Student: The target is thioredoxin domain-containing protein 17 from Phthiraptera: MVTEVHVDGYDALNELLHSLNPETKLVLYFAGQVNDKGENWCPDCQAAEPIVKEVLEECSKKNFTFIHVSVGSREEWKDPNCKFRTDERFKLTSVPTLIKFHSVERLNDIECQDKENIRMLFEDL

The starting nanobody, numbered sequentially along its chain, is: DVQLVESGGGLVQPGGSLRLSCAASESSFSSYAMAWYRQGPGEQRELVAVIMRGGLTIYADSVKGRFTISRDNAKNMVYLLMSNLRPEDTAVYYCNRLDYEPWGQGTQVTVSS

All structures and effects discussed here come from computation, not experiment.

Compared with the starting design, does p.Asp99Asn improve predicted binding?

Tutor: Yes, predicted binding improves. In the binder's CDR3, Asp99 rests against the target's Thr24. Asn99 instead lies against Thr3 and hydrogen-bonds to Asn63 and the backbone of Met1. An amide can donate hydrogen bonds as well as accept them, which probably suits these polar strand partners. Elsewhere in the binder, Ile58 meets the target's Val5 and Arg97 bonds to Asn21, while Glu101 loses its bond to Asn63. This mutant becomes the baseline.

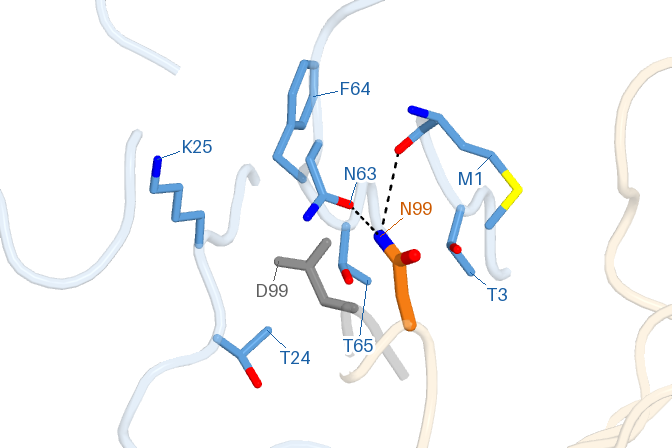
The p.Asp99Asn site near target Met1, Thr3, Thr24 and Asn63, with the old side chain gray, the new one orange and target residues blue. Here and below, any dashes link polar atoms that lie close in one sampled model; the text follows the consensus of the predictions, so the two can differ.

Student: Is modelled binding stronger or weaker with p.Arg53Tyr?

Tutor: Much weaker. Arg53, in CDR2, leans on His18 of the target helix, and its backbone hydrogen-bonds to Ser19. Tyr53 only grazes Ser19. The binder's Ala33 also stops packing against Ser19, and Arg97 loses its bonds to Asn21. A rigid ring may fit the helix end less well than a flexible arginine.

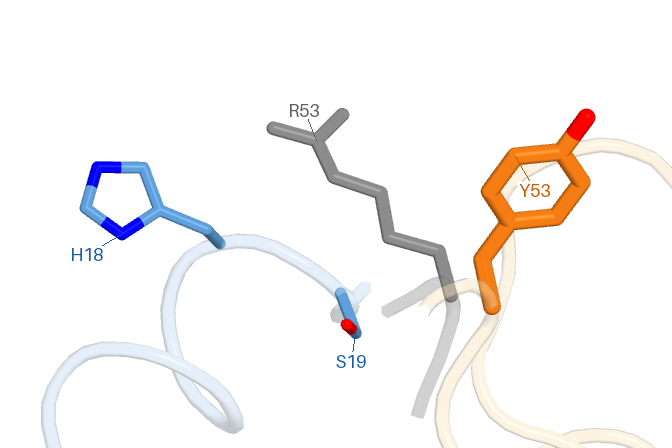
The p.Arg53Tyr site with target His18 and Ser19.

Student: Would p.Ile58Leu be expected to hurt the binder's grip?

Tutor: No, it should hold steady. Ile58, in CDR2, sits against Val5 on a target strand, whereas Leu58 just brushes Val5, His6 and Val7. Similar size and hydrophobicity may make up for the looser contact. The baseline keeps Ile58.

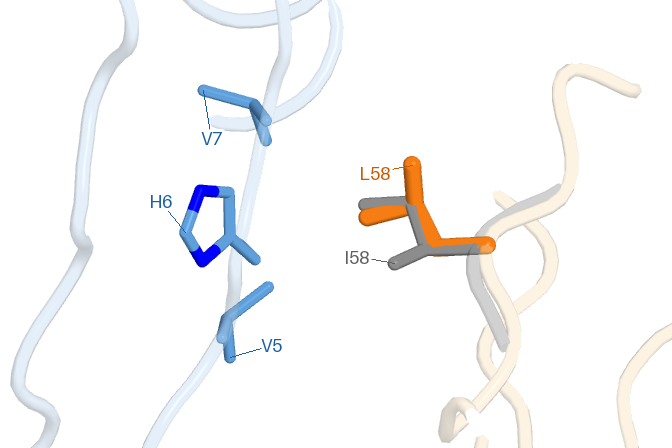
The p.Ile58Leu site with target Val5, His6 and Val7.

Student: Does p.Met52Thr improve predicted binding over the baseline?

Tutor: Yes, by a large margin. Met52, in CDR2, lies against Glu15 and Leu16 of the target helix. Thr52 keeps those contacts, adds Ser19 and hydrogen-bonds to Glu15. Its compact shape probably fits close to the helix, with a hydroxyl to offer the acidic side chain. The baseline now carries p.Met52Thr+p.Asp99Asn.

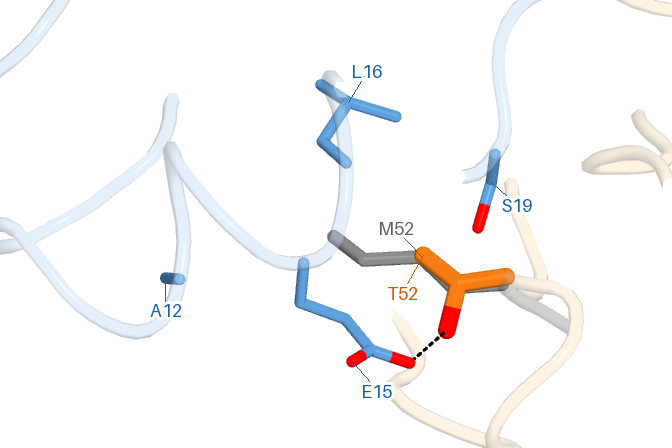
The p.Met52Thr site with target Ala12, Glu15, Leu16 and Ser19.

Student: Which way does predicted binding go with p.Asn99Phe, stronger or weaker?

Tutor: Far weaker. No reliable binding arrangement emerges, so there are no new contacts to interpret. Phenylalanine's side chain cannot make Asn99's hydrogen bonds to the target's Met1 and Asn63, and it may also be too bulky.

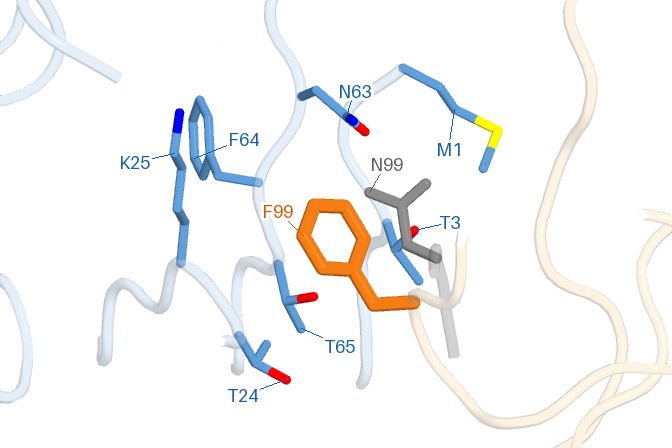
The p.Asn99Phe site with target residues including Met1, Thr3 and Asn63.

Student: Is p.Leu98Asn predicted to loosen the grip?

Tutor: Yes, severely. Leu98, in CDR3, nestles against Leu20 in the loop after the target helix. With Asn98, the complex cannot be placed with confidence. A polar amide is presumably a poor partner for that hydrophobic spot.

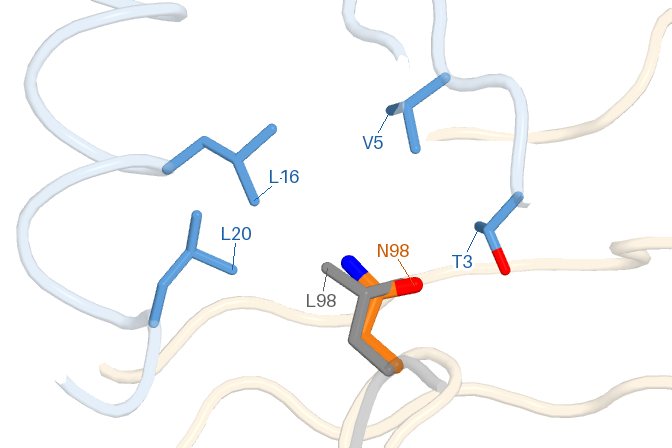
The p.Leu98Asn mutant laid onto the earlier design's pose, with target Thr3, Val5, Leu16 and Leu20.

Student: Does modelled binding improve with p.Arg97Asn?

Tutor: No, it is on a par. In the current baseline, CDR3's Arg97 only skims the target's Asn21, and Asn97 does likewise. The binder's Tyr32 picks up a contact with Pro22, without evident benefit. Arginine's charge seems dispensable here, though the baseline retains it.

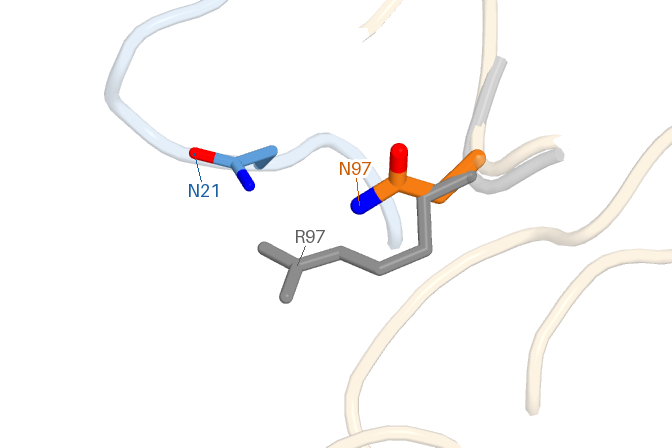
The p.Arg97Asn site with target Asn21.

Student: Stronger or weaker predicted binding for p.Leu98Phe?

Tutor: Weaker. Leu98 contacts the target's Leu20, while Phe98 extends to Thr3, Val5, Leu16 and Thr65 as well. The wider contact does not explain the decline. Perhaps the ring crowds the space between helix and strands. Together with the asparagine mutant, this suggests a need for a hydrophobic side chain of moderate size.

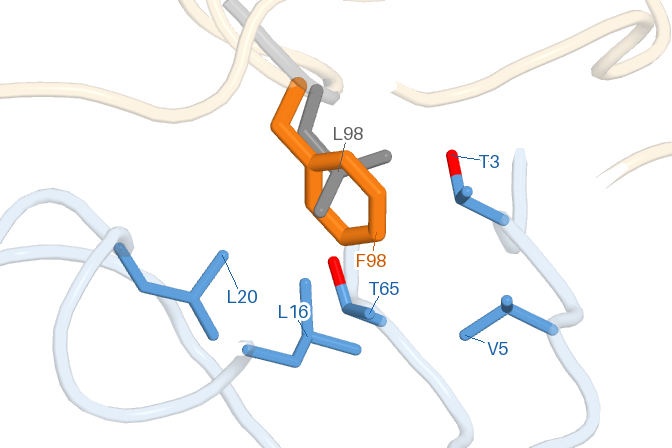
The p.Leu98Phe site with target Thr3, Val5, Leu16, Leu20 and Thr65.

Student: Would p.Ala33Asn hurt the modelled grip?

Tutor: Yes, it would weaken it greatly. Ala33, in CDR1, tucks against the target's Ser19, and their backbones hydrogen-bond. With Asn33 the binder shifts position. The new side chain meets Leu20 and Asn21, bonding to Thr24 and the Asn21 backbone.

The binder's Ser31 gains a bond to Asn21, and Thr52 bonds to Ser19 instead of Glu15, while Tyr32 loses its packing against Leu20 and Asn21. The likely reading is that a small residue allows a close fit, which the new hydrogen bonds cannot replace.

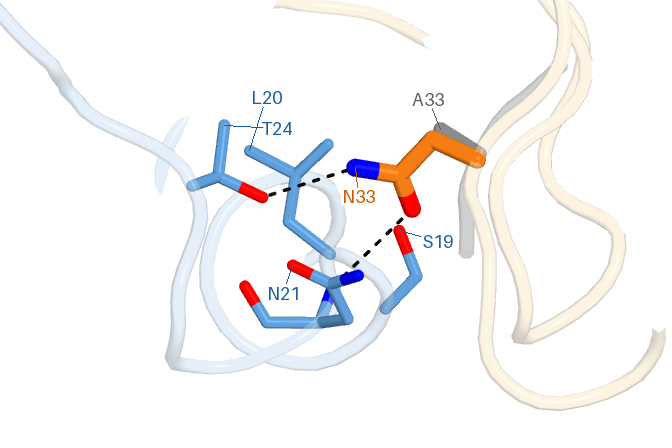
The p.Ala33Asn site, with the old binder laid onto the new pose, beside target Ser19, Leu20, Asn21 and Thr24.

Student: Compared with the baseline, is p.Tyr32Asn predicted to bind better?

Tutor: No, predicted binding declines. Tyr32, in CDR1, covers Leu20 and Asn21 of the target loop, but Asn32 makes only glancing contact with Ser19. The shorter side chain probably lacks the reach and broad surface of the ring.

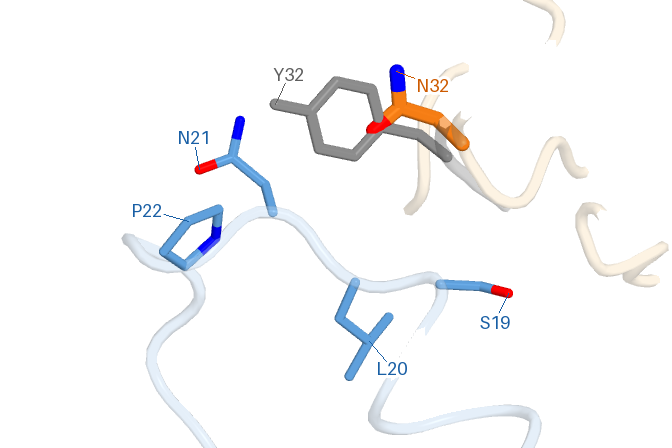
The p.Tyr32Asn site with target Ser19, Leu20, Asn21 and Pro22.

Student: Is binding expected to be stronger or weaker with p.Gly55Asp?

Tutor: Neither; about equal. Gly55, in CDR2, has little contact with the target's Glu15, and the same goes for Asp55. Like charges could repel, but this position seems too peripheral for that to matter. Glycine stays.

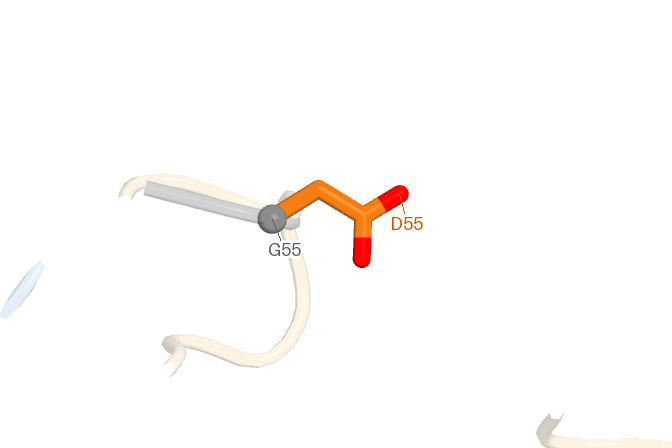
The p.Gly55Asp site, with no target residue close enough to be drawn.

Student: Would p.Arg97Lys be expected to weaken the grip?

Tutor: No, binding should hold steady. Lys97, like Arg97, hardly reaches the target's Asn21. Since asparagine is also tolerated, this side chain probably contributes little to the interface. The baseline is unchanged.

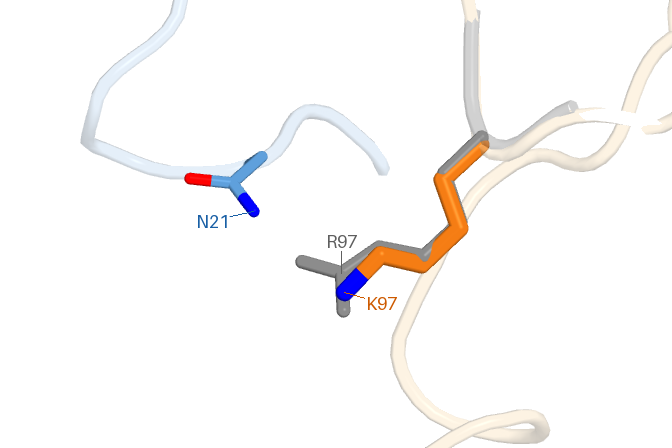
The p.Arg97Lys site with target Asn21.

Student: Does p.Ile58Thr improve computed binding?

Tutor: No, computed binding declines. Ile58's packing against the target's Val5 gives way to faint contact with Val5, His6 and Val7. Leucine makes similarly light contacts in the earlier mutant without a penalty, so contacts alone don't explain this. Threonine's smaller size and greater polarity may be the difference.

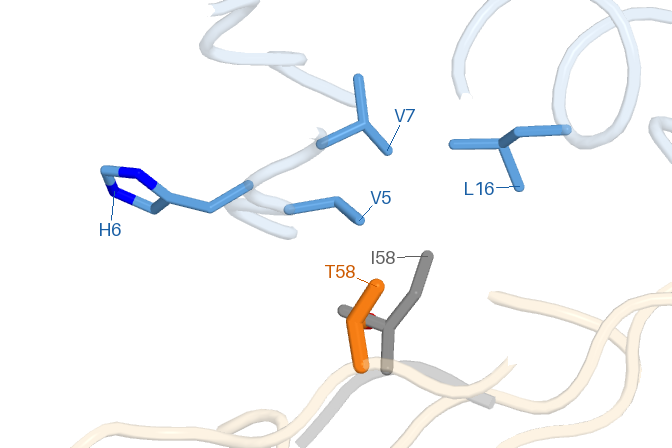
The p.Ile58Thr site with target Val5, His6, Val7 and Leu16.

Student: For p.Thr52Tyr, is predicted binding stronger or weaker?

Tutor: Much weaker. Thr52 fits against the target's Glu15, Leu16 and Ser19 and bonds to Glu15, whereas Tyr52 yields no trustworthy model of the complex. Tyrosine also has a hydroxyl, but at the tip of a large ring that probably cannot fit against the helix.

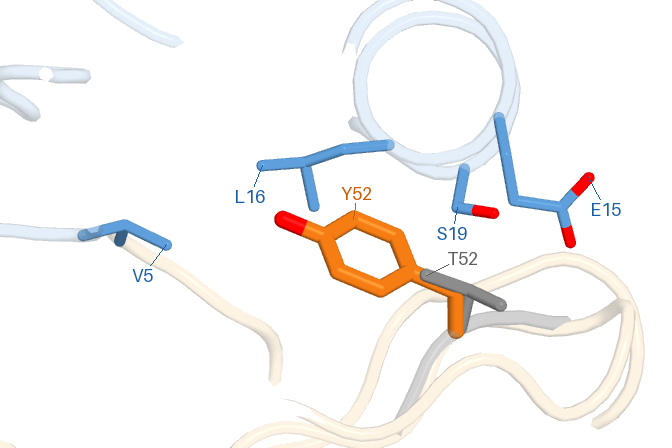
The p.Thr52Tyr mutant laid onto the earlier design's pose, with target Val5, Glu15, Leu16 and Ser19.

Student: With Thr52 now in the baseline, would p.Ile58Leu hurt the predicted grip?

Tutor: No, it should again hold steady. This time Leu58 settles against the target's Val7 in place of Val5. Exchanging one hydrophobic contact for another appears to be an even trade, and Ile58 stays.

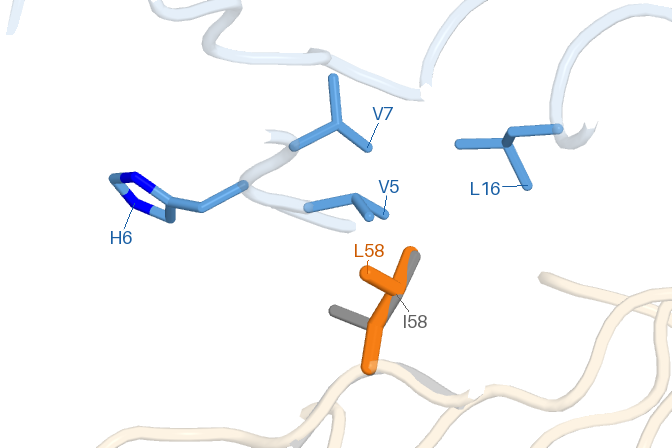
The p.Ile58Leu site with target Val5, His6, Val7 and Leu16.

Student: Does p.Asn99His improve predicted binding over the baseline?

Tutor: No, it declines. His99 merely brushes the target's Thr65, giving up Asn99's contact with Thr3 and its bonds to Met1 and Asn63. The binder's Tyr100 also loses contact with Asn21. Histidine can form hydrogen bonds, but its ring apparently has the wrong geometry for these partners.

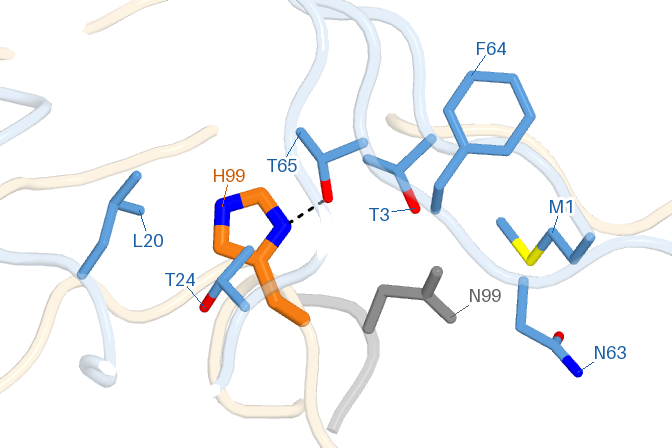
The p.Asn99His site with target residues including Met1, Thr3, Asn63 and Thr65.

Student: Which design is best overall?

Tutor: It is p.Met52Thr+p.Asp99Asn, which has a confidently modelled interface and is predicted to bind far better than the starting design.

Its sequence is: DVQLVESGGGLVQPGGSLRLSCAASESSFSSYAMAWYRQGPGEQRELVAVITRGGLTIYADSVKGRFTISRDNAKNMVYLLMSNLRPEDTAVYYCNRLNYEPWGQGTQVTVSS

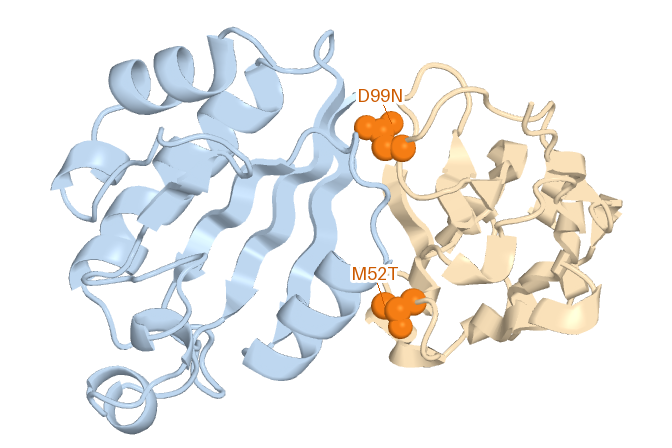
The whole final complex, with the target pale blue, the binder pale orange and the side chains that differ from the start as orange spheres.

Student: What does this target want from a binder?

Tutor: Along the target helix, the predictions favor a compact hydrogen-bond donor, the binder's Thr52, facing Glu15. They also favor flexible Arg53 beside His18 and small Ala33 against Ser19. In the following loop, the target's Leu20 and Asn21 suit the broad ring of Tyr32, and Leu20 suits the medium-sized hydrophobic Leu98.

On the strands, the predictions favor the amide of Asn99 linking the target's Met1 and Asn63, and isoleucine or leucine at binder position 58 near Val5 and Val7. The binder's framework residues Tyr37, Arg45, Leu47 and Trp103 also contact the stretch from Met1 to Val5, though no mutant tests their importance.

Binder positions 55 and 97 tolerate the substitutions tried. The predictions argue against aromatic rings at 52, 53, 98 and 99, smaller polar residues at 32, 58 and 98, and added bulk at 33.